Replacing residues in a nanobody against UPF0146 protein A4E40_01169

The target was UPF0146 protein A4E40_01169 from Methanomicrobiales: MAGLKHIERNIASYIAKYYHNVAEIGVGQNPETALILRDYGVKVFCTDIRPSPTIPGVRIVCDDIFAPNLELYRGLDLIYSIRPHEEMMPGLIALAREVDCDLLVYHLGFEGFQNGGELIDCGVILHRYFRGQNPSNRVF

The starting binder was a nanobody of 116 residues: QLQLVESGGGLVQAGGSMRLSCAASGTITNYYMGWHRQAPGKQRELVAKISDGGAFYDDSVKGRFTISRDNTKNTVYLQMNSLKVEDTAVYYCAATSGRYRSEIYWGQGTQVTVSS

Computed backbone of the complex, before any changes:
């Protein structure tokens, strides 16, 4: 039971410690990380290129990161993605750069993209592939 | 500019309880409000934070401390139970809108000393 949410709980706890206004890219069918973040008081919404079920308390928007609606992402301090397909990685990095926010990614198994970015061990391994230019107030 | 004033600190025996208060000079409804602490020789660290959607706690205080807010009084509280000597620190109230590059407003701090 507890292990079924182990990955999402660890990711959400790390994000909630450092971030306040975030988006999950490519949420698919599993909004569990976003639901935990909401319960921690983090402002979170999710996107996917495909239609997703409506989940009470979590905003899910259809958006394509290769042709993104940039207004969705203004003011975010983080975008994150859980088990993105490798072909999504250039789009995630480009979006984070354009928005000027951090990018965190959880990969399946021990896979990484390019040099793997900065590794973060929070009970699972997160990869930071982009860091916003002025994050001087990381711990609130 | 939002001003924050902490109160309620003092000396307490280990195992005891204490409640801190933070009075804000303006509306706190849309702010993330938080408590941080700084022990001698250590860096300031997050204790707890709260928004309209919920609260987050550092693992060292989870289950012992409770953050709460009263938006009608523009006041944030920290209820501290089962206090340990390791909780000795200056406790600071803090506020931020949570928007990218937003300022963090800090109070002047209140001393909490837990004696064995």
């Amino acid at each position: 039971m507890a292990g079924l949410k182990h990955i999402e709980r660890n990711i959400a706890s790390y994000i909630a410690k450092y971030y306040h206004n975030v988006a999950e890219i490519g949420v698919g069918q599993n909004p569990e990380t976003a639901l935990i973040l909401r319960d921690y008081g983090v402002k979170v919404f999710c996107t996917d290129i495909r239609p997703s079920p409506t989940i009470p308390g979590v905003r899910i928007v259809c958006d394509d990161i290769f042709a993104p609606n940039l207004e969705l992402y203004r003011g975010l301090d983080l975008i994150y993605s859980i088990r993105p397909h490798e072909e999504m990685m250039p789009g995630l990095i480009a979006l984070a750069r354009e928005v000027d926010c951090d990018l965190l990614v959880y990969h399946l198994g021990f896979e990484g993209f390019q040099n793997g970015g900065e590794l973060i061990d929070c009970g699972v391994i997160l990869h930071r592939y982009f860091r916003g230019q002025n994050p001087s107030n990381r711990v609130f | 500019q939002l001003q924050l004033v902490e109160s309620g600190g003092g000396l307490v025996q280990a195992g005891g309880s204490m409640r801190l208060s933070c009075a804000a000079s303006g509306t706190i409804t849309n702010y993330y409000m938080g408590w941080h602490r700084q022990a001698p020789g250590k860096q300031r660290e997050l204790v707890a934070k709260i928004s309209d959607g919920g609260a987050f706690y550092d693992d060292s205080v989870k289950g012992r401390f409770t953050i709460s807010r009263d938006n009608t009084k523009n006041t944030v509280y920290l209820q501290m139970n089962s206090l340990k000597v390791e909780d000795t620190a200056v406790y600071y109230c803090a506020a931020t809108s949570g928007r990218y590059r937003s300022e963090i407003y800090w109070g002047q701090g209140t001393q909490v000393t837990v004696s064995s």

Residues are numbered sequentially along each chain, not by an antibody scheme. All structures and binding effects described here were predicted by a model, and experiments might show something different.

The site included a target helix carrying A16 and K17, the adjoining H20, the stretch from R38 to K43, loops around G75 and D100, and the tail ending in F140. Of the binder's three recognition loops, CDR1 placed Y32 against target H20, CDR2 brought K49 and F56 to the helix, and CDR3 reached target D100 with Y100 and R101. Several binder side chains surrounded target F140. Each step was compared with the working design, meaning the best design up to that point.

Step 1 made the replacements A95V/T96Y in CDR3. Binder A95 had only grazed target F140, while T96 rested against it. The predicted effect was strongly negative, and no reliable binding pose emerged. Larger side chains may have crowded the space around F140, though neither replacement could be blamed alone. Both were dropped.

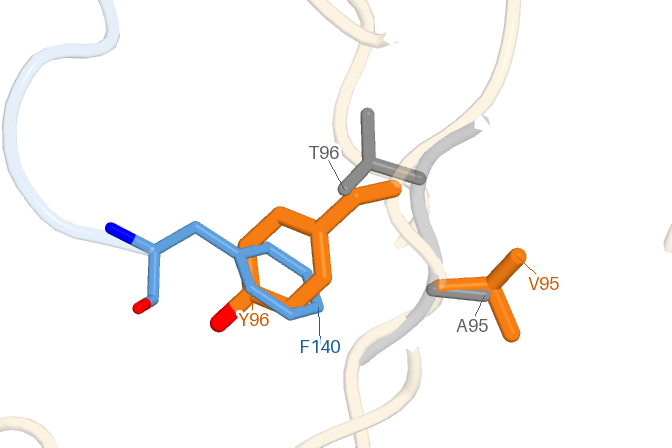
A95V/T96Y laid onto the earlier pose, with old side chains in gray, new ones in orange and target F140 in blue. In every panel, a dashed line is a polar contact in that particular model; the discussion ignores those that don't recur across predictions.

Step 2 tried R99K, at a CDR3 arginine that lightly brushed target G75. Predicted stability was essentially unchanged, so arginine stayed. The lysine made only glancing contact with target N134 and S136, suggesting that neither long, positive side chain had a useful partner.

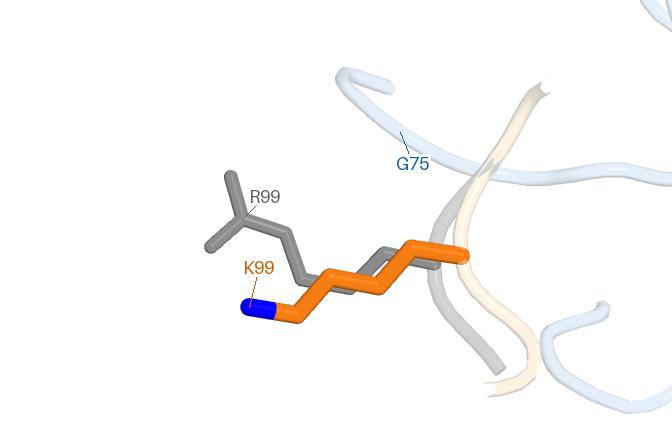
R99K beside target G75.

Step 3 removed that same lightly engaged side chain with R99G. This was predicted to stabilize the complex, and it entered the working design. The glycine lay close to target N21, G75, D77 and several others without gripping any. Since lysine had offered nothing, the gain probably came from reduced bulk or from the wider range of backbone shapes that glycine allows.

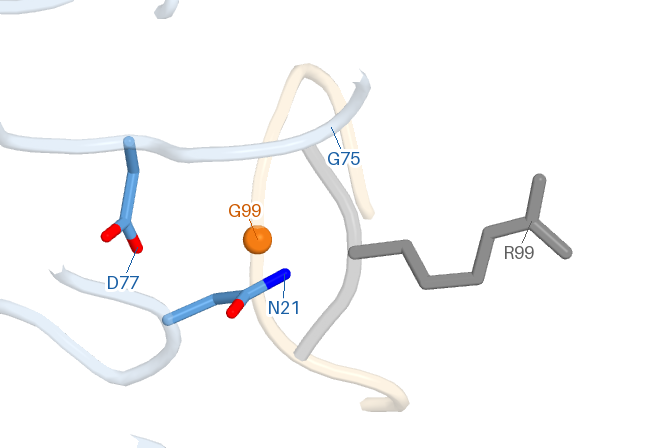
R99G with target N21, G75 and D77.

In step 4, Y100R replaced a CDR3 tyrosine that lay against target G75 and D100 and hydrogen-bonded to both. The predicted effect was neutral, and tyrosine was retained. Arginine leaned on target D100 and formed a salt bridge with it, a pairing of opposite charges that plausibly made up for the lost contacts.

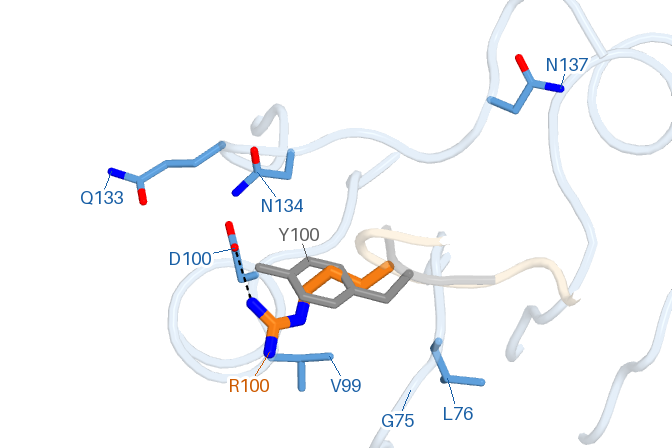
Y100R among target residues including G75, D100 and N134.

Step 5 introduced F56P in CDR2, where the phenylalanine ring sat against target A16, K17 and Y40. The replacement was predicted to destabilize the complex severely and was discarded. The binder could no longer be placed with confidence. Proline lacks the broad aromatic face and also restricts the backbone, and either could have mattered.

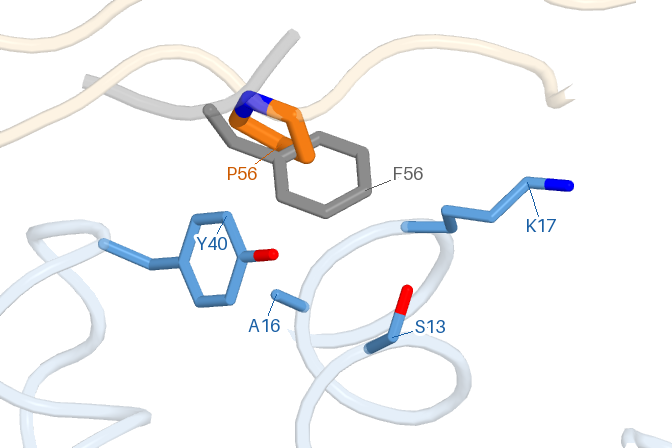
F56P with target S13, A16, K17 and Y40.

Step 6, F56N/A95D, altered the same ring along with the alanine at the edge of target F140. The pair had a large negative predicted effect, gave no dependable pose and was rejected. Asparagine would probably cover the helical patch poorly, and aspartate may have put a charge somewhere sheltered, but their contributions could not be separated.

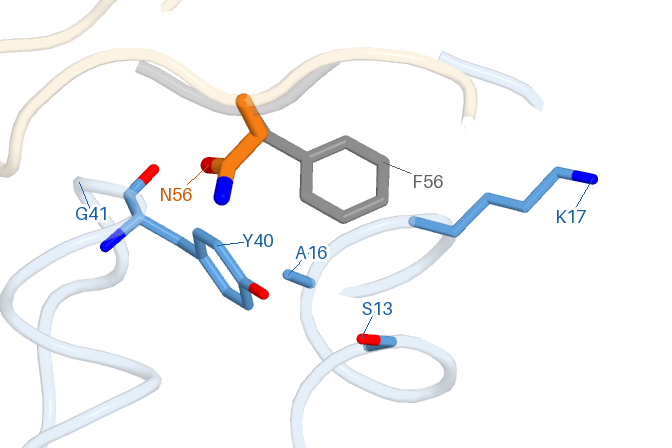
F56N laid onto the earlier pose, near target S13, A16, K17, Y40 and G41.

Step 7 changed that alanine alone, still marginal to target F140, with A95S. Predicted binding hardly moved, and alanine remained. Serine likewise only skimmed F140, so the position appeared to accept a polar group on a small side chain.

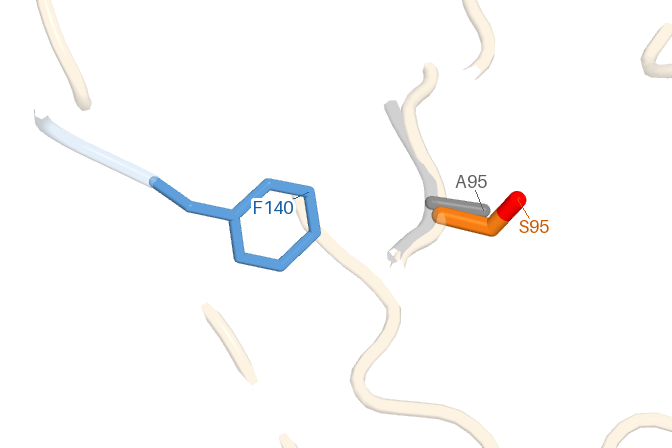
A95S next to target F140.

Step 8 combined G54P/A95V. Binder G54, in CDR2, had faint contact with target D39, Y40 and G41, as A95 did with target F140. A large destabilization was predicted, with no trustworthy pose, and neither replacement was kept. Proline may have distorted the CDR2 turn. However, A95V had also been present in step 1 and could have contributed to both results.

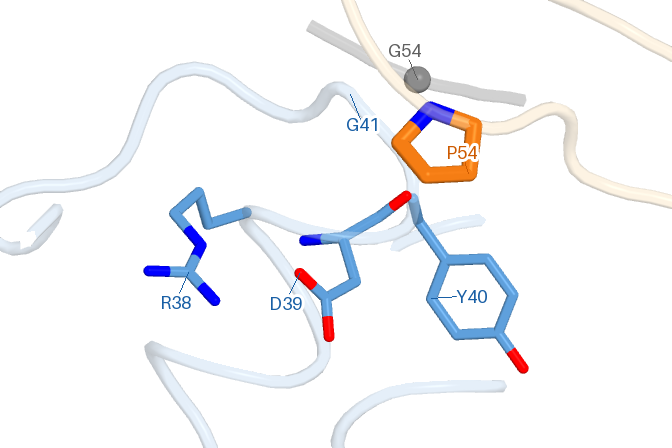
G54P with target R38, D39, Y40 and G41.

Step 9 tested Y32A/G53D. Binder Y32 lay against target H20 and F140 and hydrogen-bonded to the H20 backbone, while binder G53 sat loosely by target R38, D39 and G41. The predicted effect was negative, so the working design stood. Alanine still touched H20 and F140, and aspartate gained no firm contact. Binder K49 lost hydrogen bonds to target K17 and H20, and binder L46 left F140. New links from K49 to the target Y19 backbone and from binder D58 to K17 evidently did not compensate. The cost could have come from losing the ring, from placing an acid near target D39, or both.

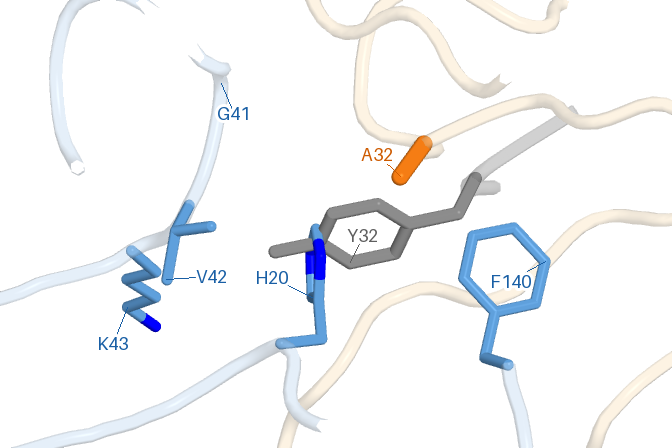
Y32A with target H20, G41, V42, K43 and F140.

Step 10 made S102L, at a CDR3 serine hydrogen-bonded to target N137. The complex was predicted to be about as stable as before, and serine stayed. Leucine instead lay against target R138 and bonded to it through its own backbone, while binder Y100 shifted from target G75 and D100 toward D77, C101 and D102. One set of contacts seemed to have been traded for another of similar worth.

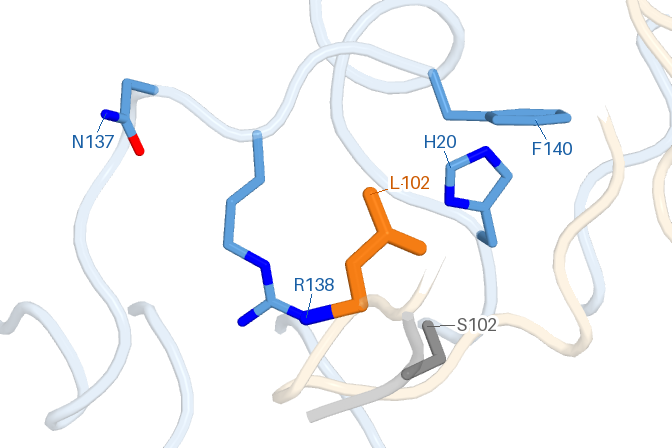
S102L with target H20, N137, R138 and F140.

Step 11 paired G53T/R101H. Both binder residues had been only loosely engaged, G53 near target R38, D39 and G41, and R101 by now near target D100 and the tail. The pair was predicted to stabilize the complex, and both were carried forward. Threonine hydrogen-bonded to the target R38 backbone. Histidine bonded to target D100 and the backbone of Q133 and N134, and rested on N134. Binder Y32 and S97 also gained bonds to target N21, although binder Y100 lost those to G75 and D100. Turning loose contacts into defined polar ones probably helped, but the credit could not be divided.

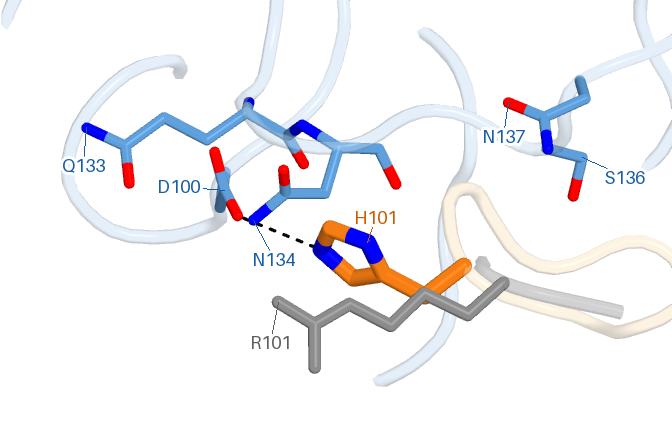
R101H with target D100, Q133, N134, S136 and N137.

In step 12, I104V shortened a CDR3 side chain that touched target R138 and F140. There was no appreciable predicted effect, and isoleucine was kept. Valine held on to F140 but not R138, and binder H101 no longer rested on target N134, suggesting that those lost contacts mattered little.

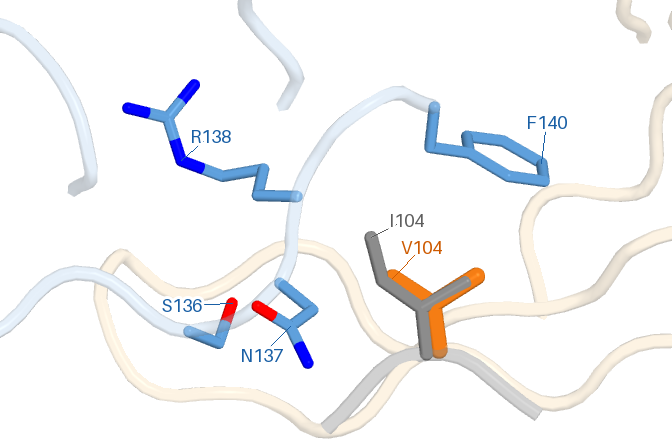
I104V with target S136, N137, R138 and F140.

Step 13 introduced Y100G. The binder's tyrosine was now nestled among target D77, C101, D102, G132 and P135, hydrogen-bonding to D102 and the G132 backbone, with its own backbone bonded to S136. The predicted effect was sharply negative, and the replacement was discarded. Glycine made only backbone bonds, to target G75 and N134, and the binder's bonds to target N21 disappeared. A large side chain here probably anchored the loop, which would also fit the earlier tolerance of arginine.

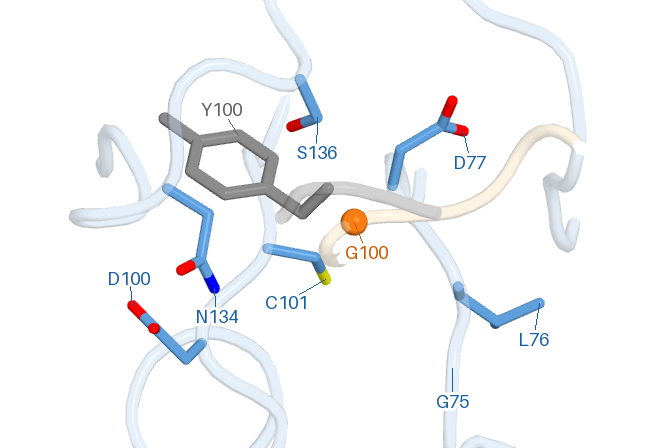
Y100G among target residues including G75, D77, C101, N134 and S136.

Step 14 tried K49S in CDR2. The lysine hydrogen-bonded to target H20 and the backbone of A16, K17 and F140, while lying against K17, H20 and F140. Serine was predicted to destabilize the complex greatly and was not adopted. No convincing pose remained, likely because a short, neutral side chain could not bridge the target's helix and tail.

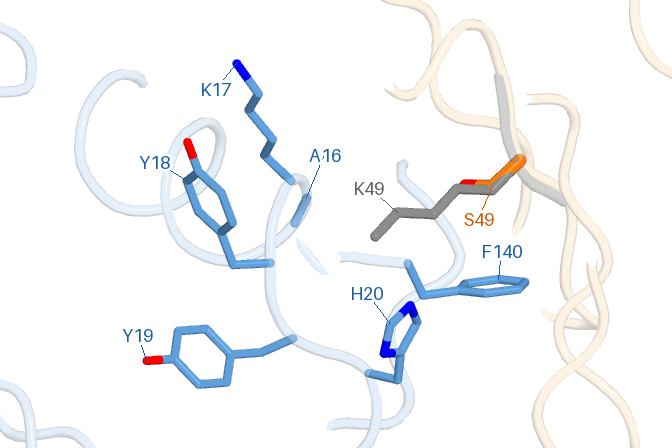
K49S laid onto the earlier pose, near target residues including A16, K17, H20 and F140.

Step 15, Y32F, removed the hydroxyl from a tyrosine that touched target H20, N21 and F140 and hydrogen-bonded to N21 and the H20 backbone. The predicted effect was positive, and the replacement joined the working design. Phenylalanine kept only the contact with H20. Binder L46 gained contact with target K17, and binder F56 with target S13, while some other contacts went, including the bond from binder K49 to target F140. The contacts did not clearly explain the gain. Perhaps the hydroxyl's bonds had not repaid the cost of removing it from water.

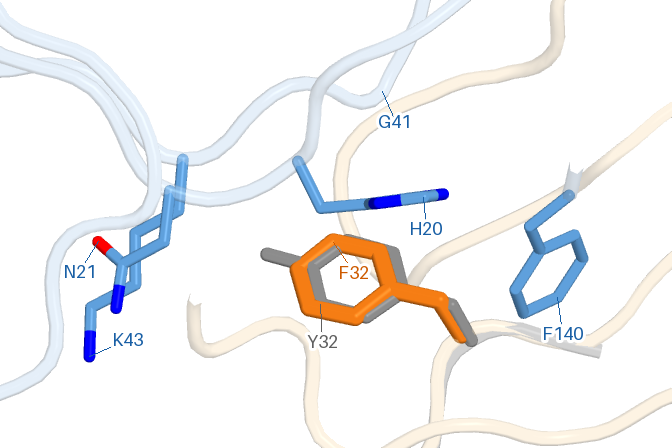
Y32F with target H20, N21, G41, K43 and F140.

The best design overall carried Y32F/G53T/R99G/R101H, had a confidently modelled interface and was predicted to form a far more stable complex than the start: QLQLVESGGGLVQAGGSMRLSCAASGTITNYFMGWHRQAPGKQRELVAKISDTGAFYDDSVKGRFTISRDNTKNTVYLQMNSLKVEDTAVYYCAATSGGYHSEIYWGQGTQVTVSS

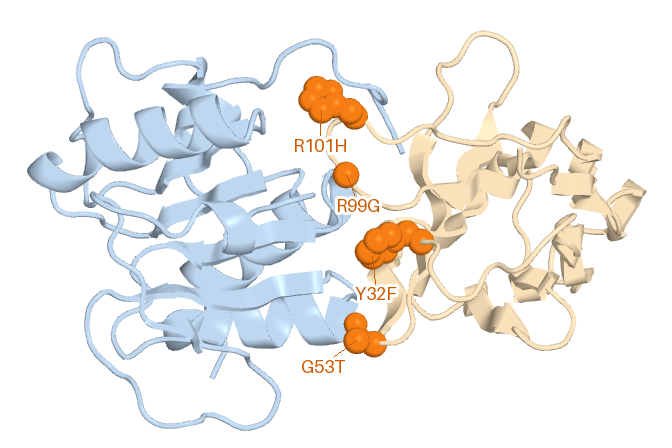
The final complex, with the target in pale blue, the binder in pale orange and side chains that differ from the start as orange spheres.

Taken together, the predictions favored a binder that held the target's helix, H20 and tail at once. On the binder, this meant a long, positive lysine at 49, aromatic rings at 56 against the helix and at 32 against H20, and a large side chain capable of polar bonds at 100, near the target's acidic residues. Phenylalanine was preferred to tyrosine at 32. Binder H36, A94, T96 and I104 enclosed target F140, with valine tolerated at 104. Glycine was favored at binder position 99, as were threonine at 53 and histidine at 101 when introduced together. The predictions argued against cutting back binder K49 or Y100 and against proline at 56. Less certainly, because these came only in pairs, they also argued against proline at 54, aspartate at 53 or 95, and added bulk at 95 or 96.